The target is a ubiquitin-like domain-containing protein.

Target sequence: MADTEQRQGTRVTFLDQTGAKSVDAVIADSVSVKRILPNIITKMNLPVMGPDGQPMSYSLDHKEGGKRLREDETLPTAGVNDGDHLIVYPEIVAGAAL

Starting nanobody, numbered sequentially along the chain: QVQLVESGGGLVQPGGSLRLSCAASGFTFSDYDMTWVRQAPGKGPEWIAVIGDGFILHRTDSTKGRFTISRDNAKNTLYLQMTSLKPEDTALYYCAKIKGGGNPTDYEYRGPGTQVTVSS

Backbone model:
Amino acid sequence: MADTEQRQGTRVTFLDQTGAKSVDAVIADSVSVKRILPNIITKMNLPVMGPDGQPMSYSLDHKEGGKRLREDETLPTAGVNDGDHLIVYPEIVAGAAL
Amino acid sequence: QVQLVESGGGLVQPGGSLRLSCAASGFTFSDYDMTWVRQAPGKGPEWIAVIGDGFILHRTDSTKGRFTISRDNAKNTLYLQMTSLKPEDTALYYCAKIKGGGNPTDYEYRGPGTQVTVSS
């Protein structure tokens, strides 16, 4: 295998909820979900305000691992591997939609 | 006040390489995420890459690994290394300062840009 990591980090592809928008990324091992997500939301031009006028919240789901990442996790601690996909989902807050 | 000044553009043949620089002043450079954006004739602006503290993002569909963003915080300078240039890469390239702290605004300030023209 001739591949050498060019940078310290995990190579992933972020997808929006529909899969229509994607961003390739290299994320250092020390960077948390909380620090990544605002840039991804902006670069995917995702809505920042909901239809009710309240700010949108988003989460990251690890496609291959079938789980939602916590804000304080990093990609290595969450078990995310090079080439994996992270899906940006609008966060549904129980009772807030009413 | 905030200044961003790009350099390194020019006329280059297809397959060639260029390294763009963006000299920053008037703010604490290392505190901010930075981006390269291009605007081709007749098109809207297209972000190319973002570099933050511990992450790099590249737009997937247009550059396909040919462009590499980097920064040197000691020199207050942002870079874009461009390789395997194609006529489709012809555009005004500019750097921009993004608001920190997860702000949804793409650009707070941008530079005037440097022209890259890829032509035989």

All structures and binding effects here are computational predictions, with no experimental measurements behind them.

## Mutant 1: T35M/L57H

In terms of predicted binding, T35M/L57H is a large step backward from the starting design, which serves as the reference. In the reference, the binder's Leu57, in CDR2, rests against the target's Val23, Ala25, Ile40 and Lys43, while Thr35, in CDR1, makes no lasting contact. The mutant cannot be placed reliably on the target. A polar histidine probably suits this largely hydrophobic patch poorly, although the effects of the two edits cannot be separated.

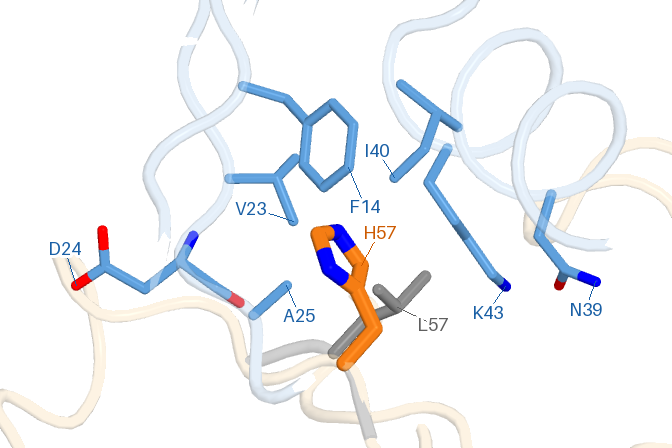
L57H, with the old side chain in gray, the new one in orange and target residues, including Val23, Ala25, Ile40 and Lys43, in blue. Throughout, dashed lines are the polar contacts of just the one model drawn; a bond that most other predictions lack is treated as absent in the text.

## Mutant 2: I56L

The modelled interaction between the target and the I56L mutant suffers badly. Ile56, in CDR2, forms a hydrogen bond from its backbone to that of the target's Val26; with leucine, no dependable binding geometry emerges. Leucine offers the same backbone groups, so this contact does not explain the loss. Its side chain branches farther from the backbone, where bulk may be harder to accommodate.

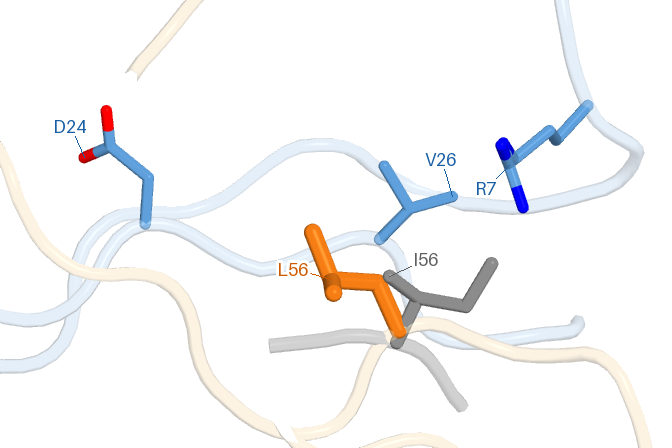
I56L beside the target's Arg7, Asp24 and Val26.

## Mutant 3: G54V/G102Y

G54V/G102Y yields a binder that is expected to grip the target far less firmly than the reference does. Gly54, in CDR2, makes a main-chain hydrogen bond with the target's Ala28, whereas Gly102, in CDR3, has no consistent partner. The mutant's placement is uncertain. Glycine allows close approaches and backbone angles that valine does not, which could matter at position 54, but the added tyrosine may also contribute.

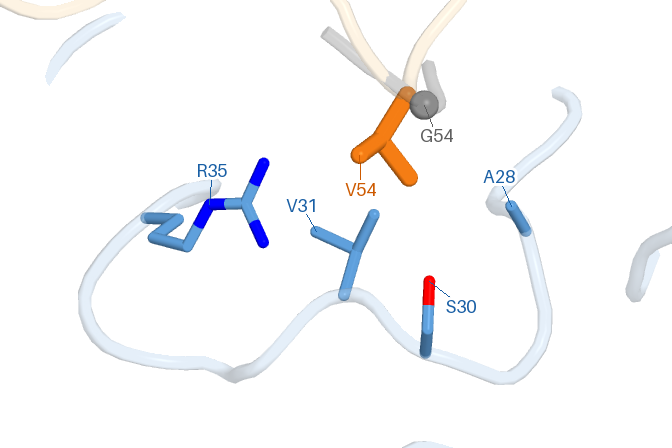
G54V with the target's Ala28, Ser30, Val31 and Arg35.

## Mutant 4: G54D/H58Y

When G54D/H58Y is introduced into the reference, predicted binding is greatly weakened. Both CDR2 residues originally pair with the target backbone, Gly54 at Ala28 and His58 at Asp24. Together with the bond from binder residue 56 to the target's Val26, this is the alternating pattern of neighboring β-strands. The mutant has no convincing bound arrangement, perhaps because one or both ends of that pairing are disturbed.

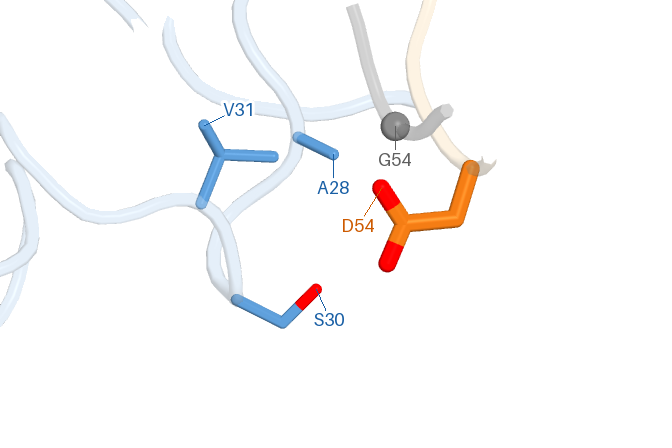
G54D near the target's Ala28, Ser30 and Val31.

## Mutant 5: G54R

In the G54R mutant, the computed association with the target is much weaker than in the reference. Glycine's backbone bond to the target's Ala28 gives way to a complex too uncertain to interpret. Because this edit stands alone, it shows that replacing Gly54 can be enough to cause the loss. The likely requirement is glycine's small size or its backbone freedom.

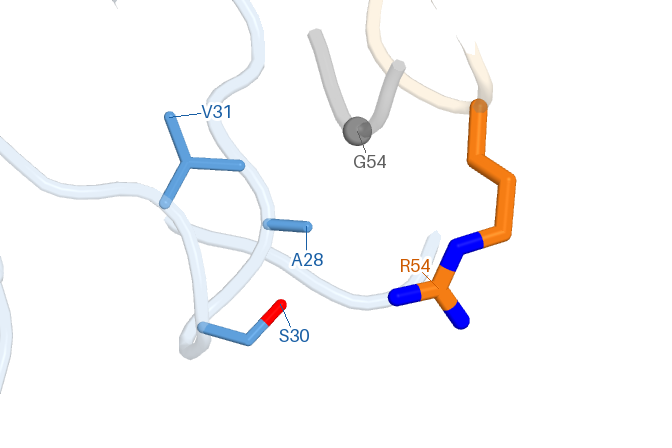
G54R alongside the target's Ala28, Ser30 and Val31.

## Mutant 6: H58W

According to the structural model, H58W sharply decreases binding to the target. His58 pairs through its backbone with the target's Asp24, and the tryptophan mutant finds no well-defined position. The larger indole ring may fit poorly beside the paired strands, or histidine's polar groups may be missed. A residue that bonds through its backbone is not necessarily free to vary.

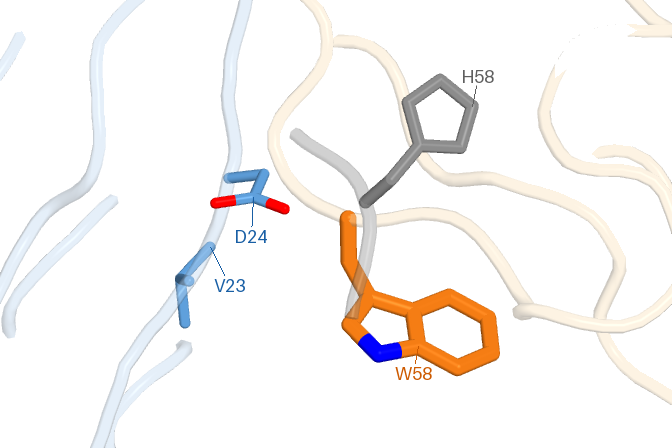
H58W next to the target's Val23 and Asp24.

## Mutant 7: N103T/Y107L

For predicted binding, N103T/Y107L is an improvement over the reference. Both edits lie in CDR3. Asn103 only grazes the target's Thr42, whereas Thr103 settles against both Thr42 and Asn45. Position 107 makes no persistent contact as either tyrosine or leucine. Two hydrogen bonds disappear elsewhere: one from the binder's Trp47 to the backbone of the target's Lys43, and one from the binder's Asp53 backbone to the target's Arg35.

Threonine's compact, branched side chain plausibly packs better here, but an indirect benefit from Leu107 cannot be excluded. Both edits are carried forward in the new reference.

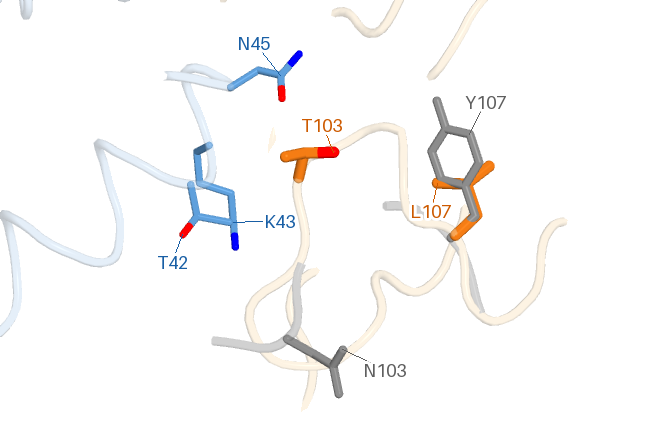
N103T/Y107L with the target's Thr42, Lys43 and Asn45.

## Mutant 8: H58Y

The interaction between the target and the H58Y mutant is predicted to suffer severely relative to the new reference. His58 holds the backbone of the target's Asp24, but with tyrosine no trustworthy complex forms in the model. Previously combined with G54D, this edit now proves damaging alone. As with tryptophan, a side chain larger than histidine seems ill suited to the site.

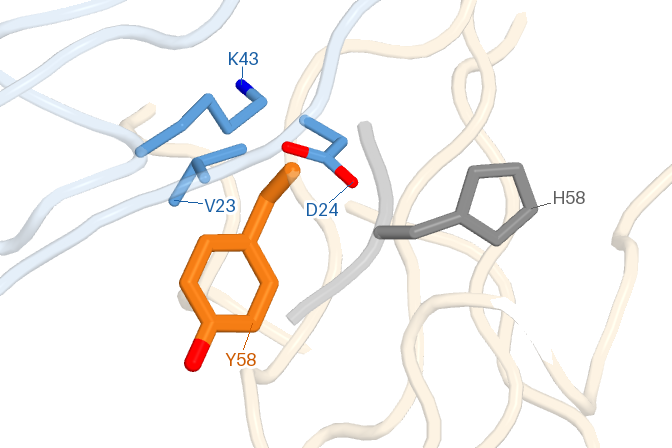
H58Y near the target's Val23, Asp24 and Lys43.

## Mutant 9: H58K

H58K yields a binder whose predicted hold on the target is much looser than that of the reference. Lys58 keeps the backbone hydrogen bond that histidine makes with the target's Asp24, so the contacts leave the decline unexplained. A flexible, charged chain now joins two large aromatic rings as a poor substitute, suggesting that histidine's particular size and polarity matter.

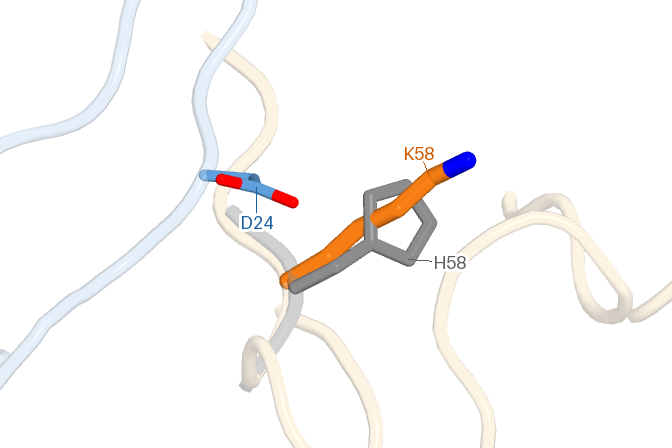
H58K beside the target's Asp24.

## Mutant 10: L57N/T103A

When L57N/T103A is introduced into the reference, computed binding falls steeply. Leu57 originally covers the target's Val23, Ala25, Ile40 and Lys43, and Thr103 meets its Thr42 and Asn45. No contacts can be assigned with confidence in the mutant. Asparagine is close to leucine in size but brings an amide to a nonpolar surface, while alanine offers less packing surface than threonine. Either change could contribute.

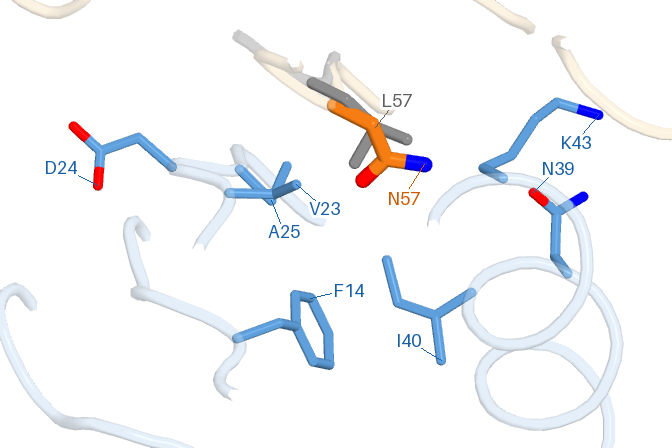
L57N among target residues including Val23, Ala25, Ile40 and Lys43.

## Mutant 11: G54V/F55W

In the G54V/F55W mutant, the modelled attachment to the target is far weaker than in the reference. Before the edits, Gly54 bonds to the backbone of the target's Ala28, and its CDR2 neighbor Phe55 lies against the target's Asn39. Afterward, the binder has no reliable orientation. Losing glycine may be sufficient, as with G54R, so the result says little about tryptophan at position 55.

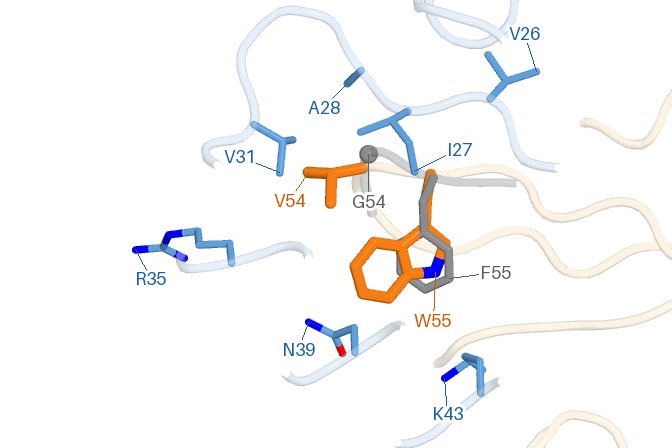
G54V/F55W with target residues including Ile27, Ala28, Arg35 and Asn39.

## Mutant 12: G54I/F55H

According to the model, G54I/F55H greatly reduces binding. The reference's contacts from Gly54 to the target's Ala28 and from Phe55 to its Asn39 have no clear counterparts, since the mutant's placement is unresolved. Isoleucine may crowd the backbone pairing, and histidine offers a smaller, more polar ring than phenylalanine. The result fits a need for Gly54 without isolating it.

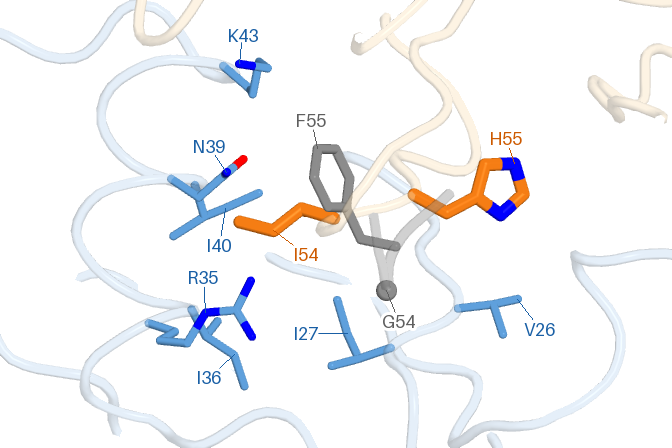
G54I/F55H near target residues including Ile27, Arg35, Ile36 and Asn39.

## Mutant 13: F55P/L57Q

In terms of expected binding, F55P/L57Q is a major setback from the reference. Phe55 normally touches the target's Asn39, and Leu57 occupies the target patch around Val23, Ala25 and Ile40. The mutant gives no credible bound structure. Proline restricts the backbone and removes an amide hydrogen, while glutamine is another polar replacement for leucine. Both are plausible causes.

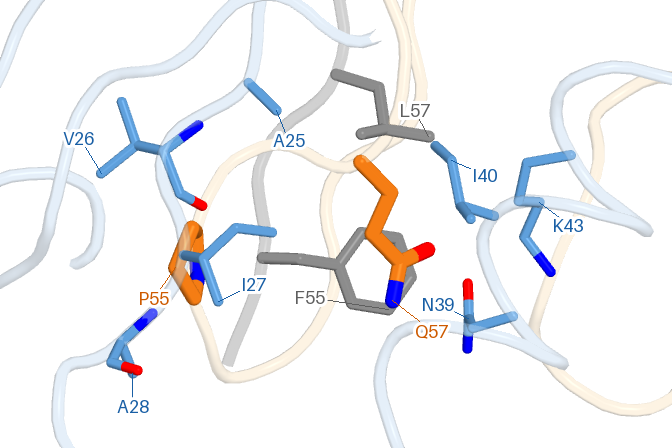
F55P/L57Q with target residues including Ala25, Ile27, Asn39 and Ile40.

## Mutant 14: I56S

The predicted interaction between the target and the I56S mutant benefits greatly. Serine retains isoleucine's backbone hydrogen bond with the target's Val26, but the binder shifts on the target. Its Asp33, in CDR1, gains a hydrogen bond to the target's Asn39, and its framework Trp47 regains the bond to the Lys43 backbone. The binder's Phe55 leaves Asn39 and meets the target's Ile27, while its Pro104 loses contact with Lys43.

The new contacts all lie away from the edited residue. A small, polar side chain may let CDR2 settle into a better position, an interpretation consistent with the poor result for bulky leucine. I56S joins N103T/Y107L in the reference.

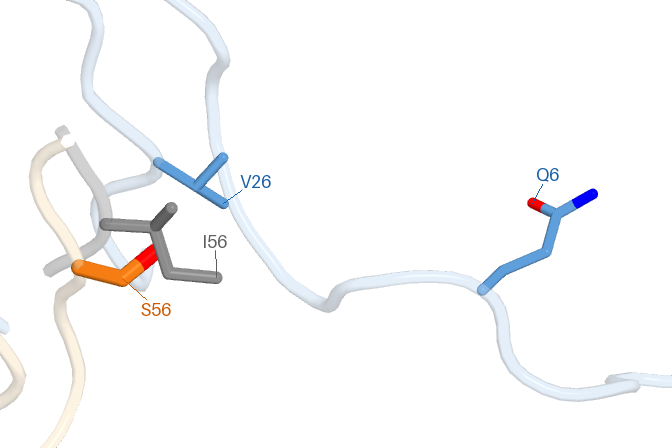
I56S beside the target's Gln6 and Val26.

## Mutant 15: L57W

L57W yields a binder predicted to grip the target much less firmly than the updated reference. In the shifted complex, Leu57 nestles among the target's Val23, Ala25, Asn39 and Ile40; with tryptophan, the model cannot settle on a binding mode. Hydrophobicity alone therefore seems insufficient, and the indole is probably too large for a space that leucine fits.

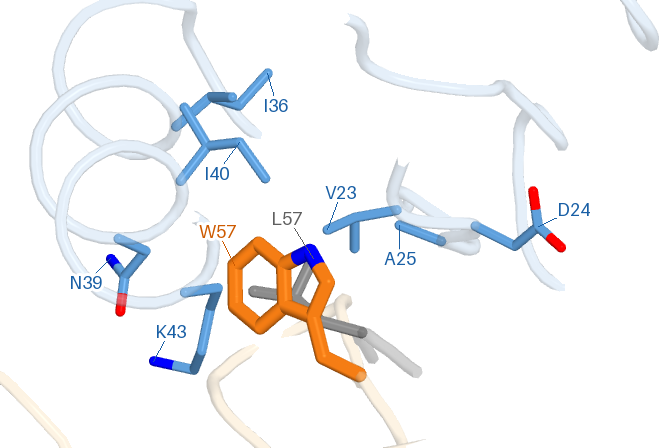
L57W among target residues including Val23, Ala25, Asn39 and Ile40.

## Mutant 16: F55D

When F55D is introduced into the reference, modelled binding is severely weakened. The reference's Phe55 lies against the target's Ile27, Arg35 and Ile36, whereas the aspartate mutant cannot be positioned with any certainty. Aspartate might in principle pair with Arg35, but it removes the ring and puts a charge near two isoleucines. The site appears to favor nonpolar packing.

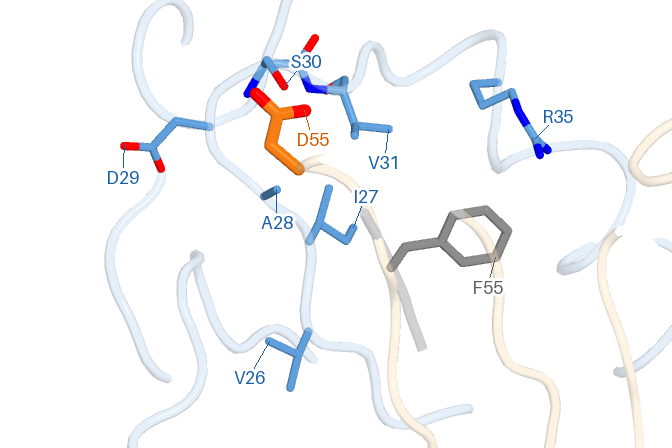
F55D with target residues including Ile27, Val31 and Arg35.

## What the target wants from a binder

The best design overall carries I56S/N103T/Y107L. It is predicted to bind far better than the starting nanobody, and its interface is modelled with confidence.

Final sequence: QVQLVESGGGLVQPGGSLRLSCAASGFTFSDYDMTWVRQAPGKGPEWIAVIGDGFSLHRTDSTKGRFTISRDNAKNTLYLQMTSLKPEDTALYYCAKIKGGGTPTDLEYRGPGTQVTVSS

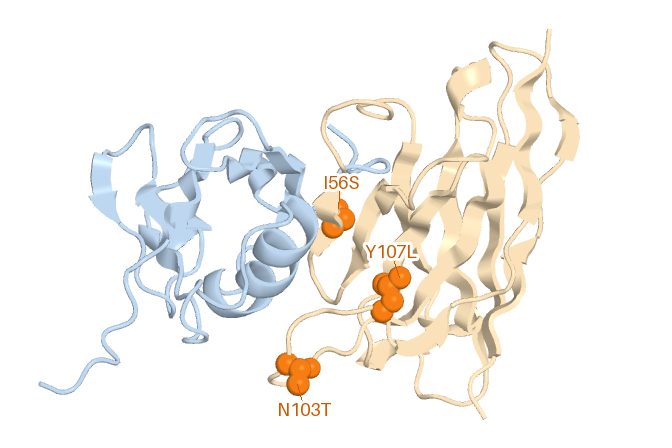
The whole final complex, with the target in pale blue, the binder in pale orange and the side chains of I56S/N103T/Y107L as orange spheres.

The predictions favor an interface built on CDR2, with binder residues 54, 56 and 58 pairing with the target backbone at Ala28, Val26 and Asp24, respectively. The preferred residues along this strand are glycine at 54, a small serine at 56 and histidine at 58. Between them, two hydrophobic side chains supply the packing: the ring of Phe55 against the target's Ile27, Arg35 and Ile36, and the medium-sized Leu57 against its Val23, Ala25, Asn39 and Ile40.

Around this core, the binder's acidic Asp33 forms a salt bridge with the target's Arg35 and a hydrogen bond with Asn39. The binder's Trp47 and Val50 offer nonpolar surfaces to the target's Lys43, and its Thr60 hydrogen-bonds to the target's Ser22. These supporting positions remain untested by edits. In CDR3, Thr103 and Leu107 are favored as a pair.

The predictions argue against replacing Gly54, or placing aspartate at 55, leucine at 56, tryptophan at 57, or a larger aromatic ring or lysine at 58. Polar residues at 57 also look unfavorable, though that evidence comes only from double mutants.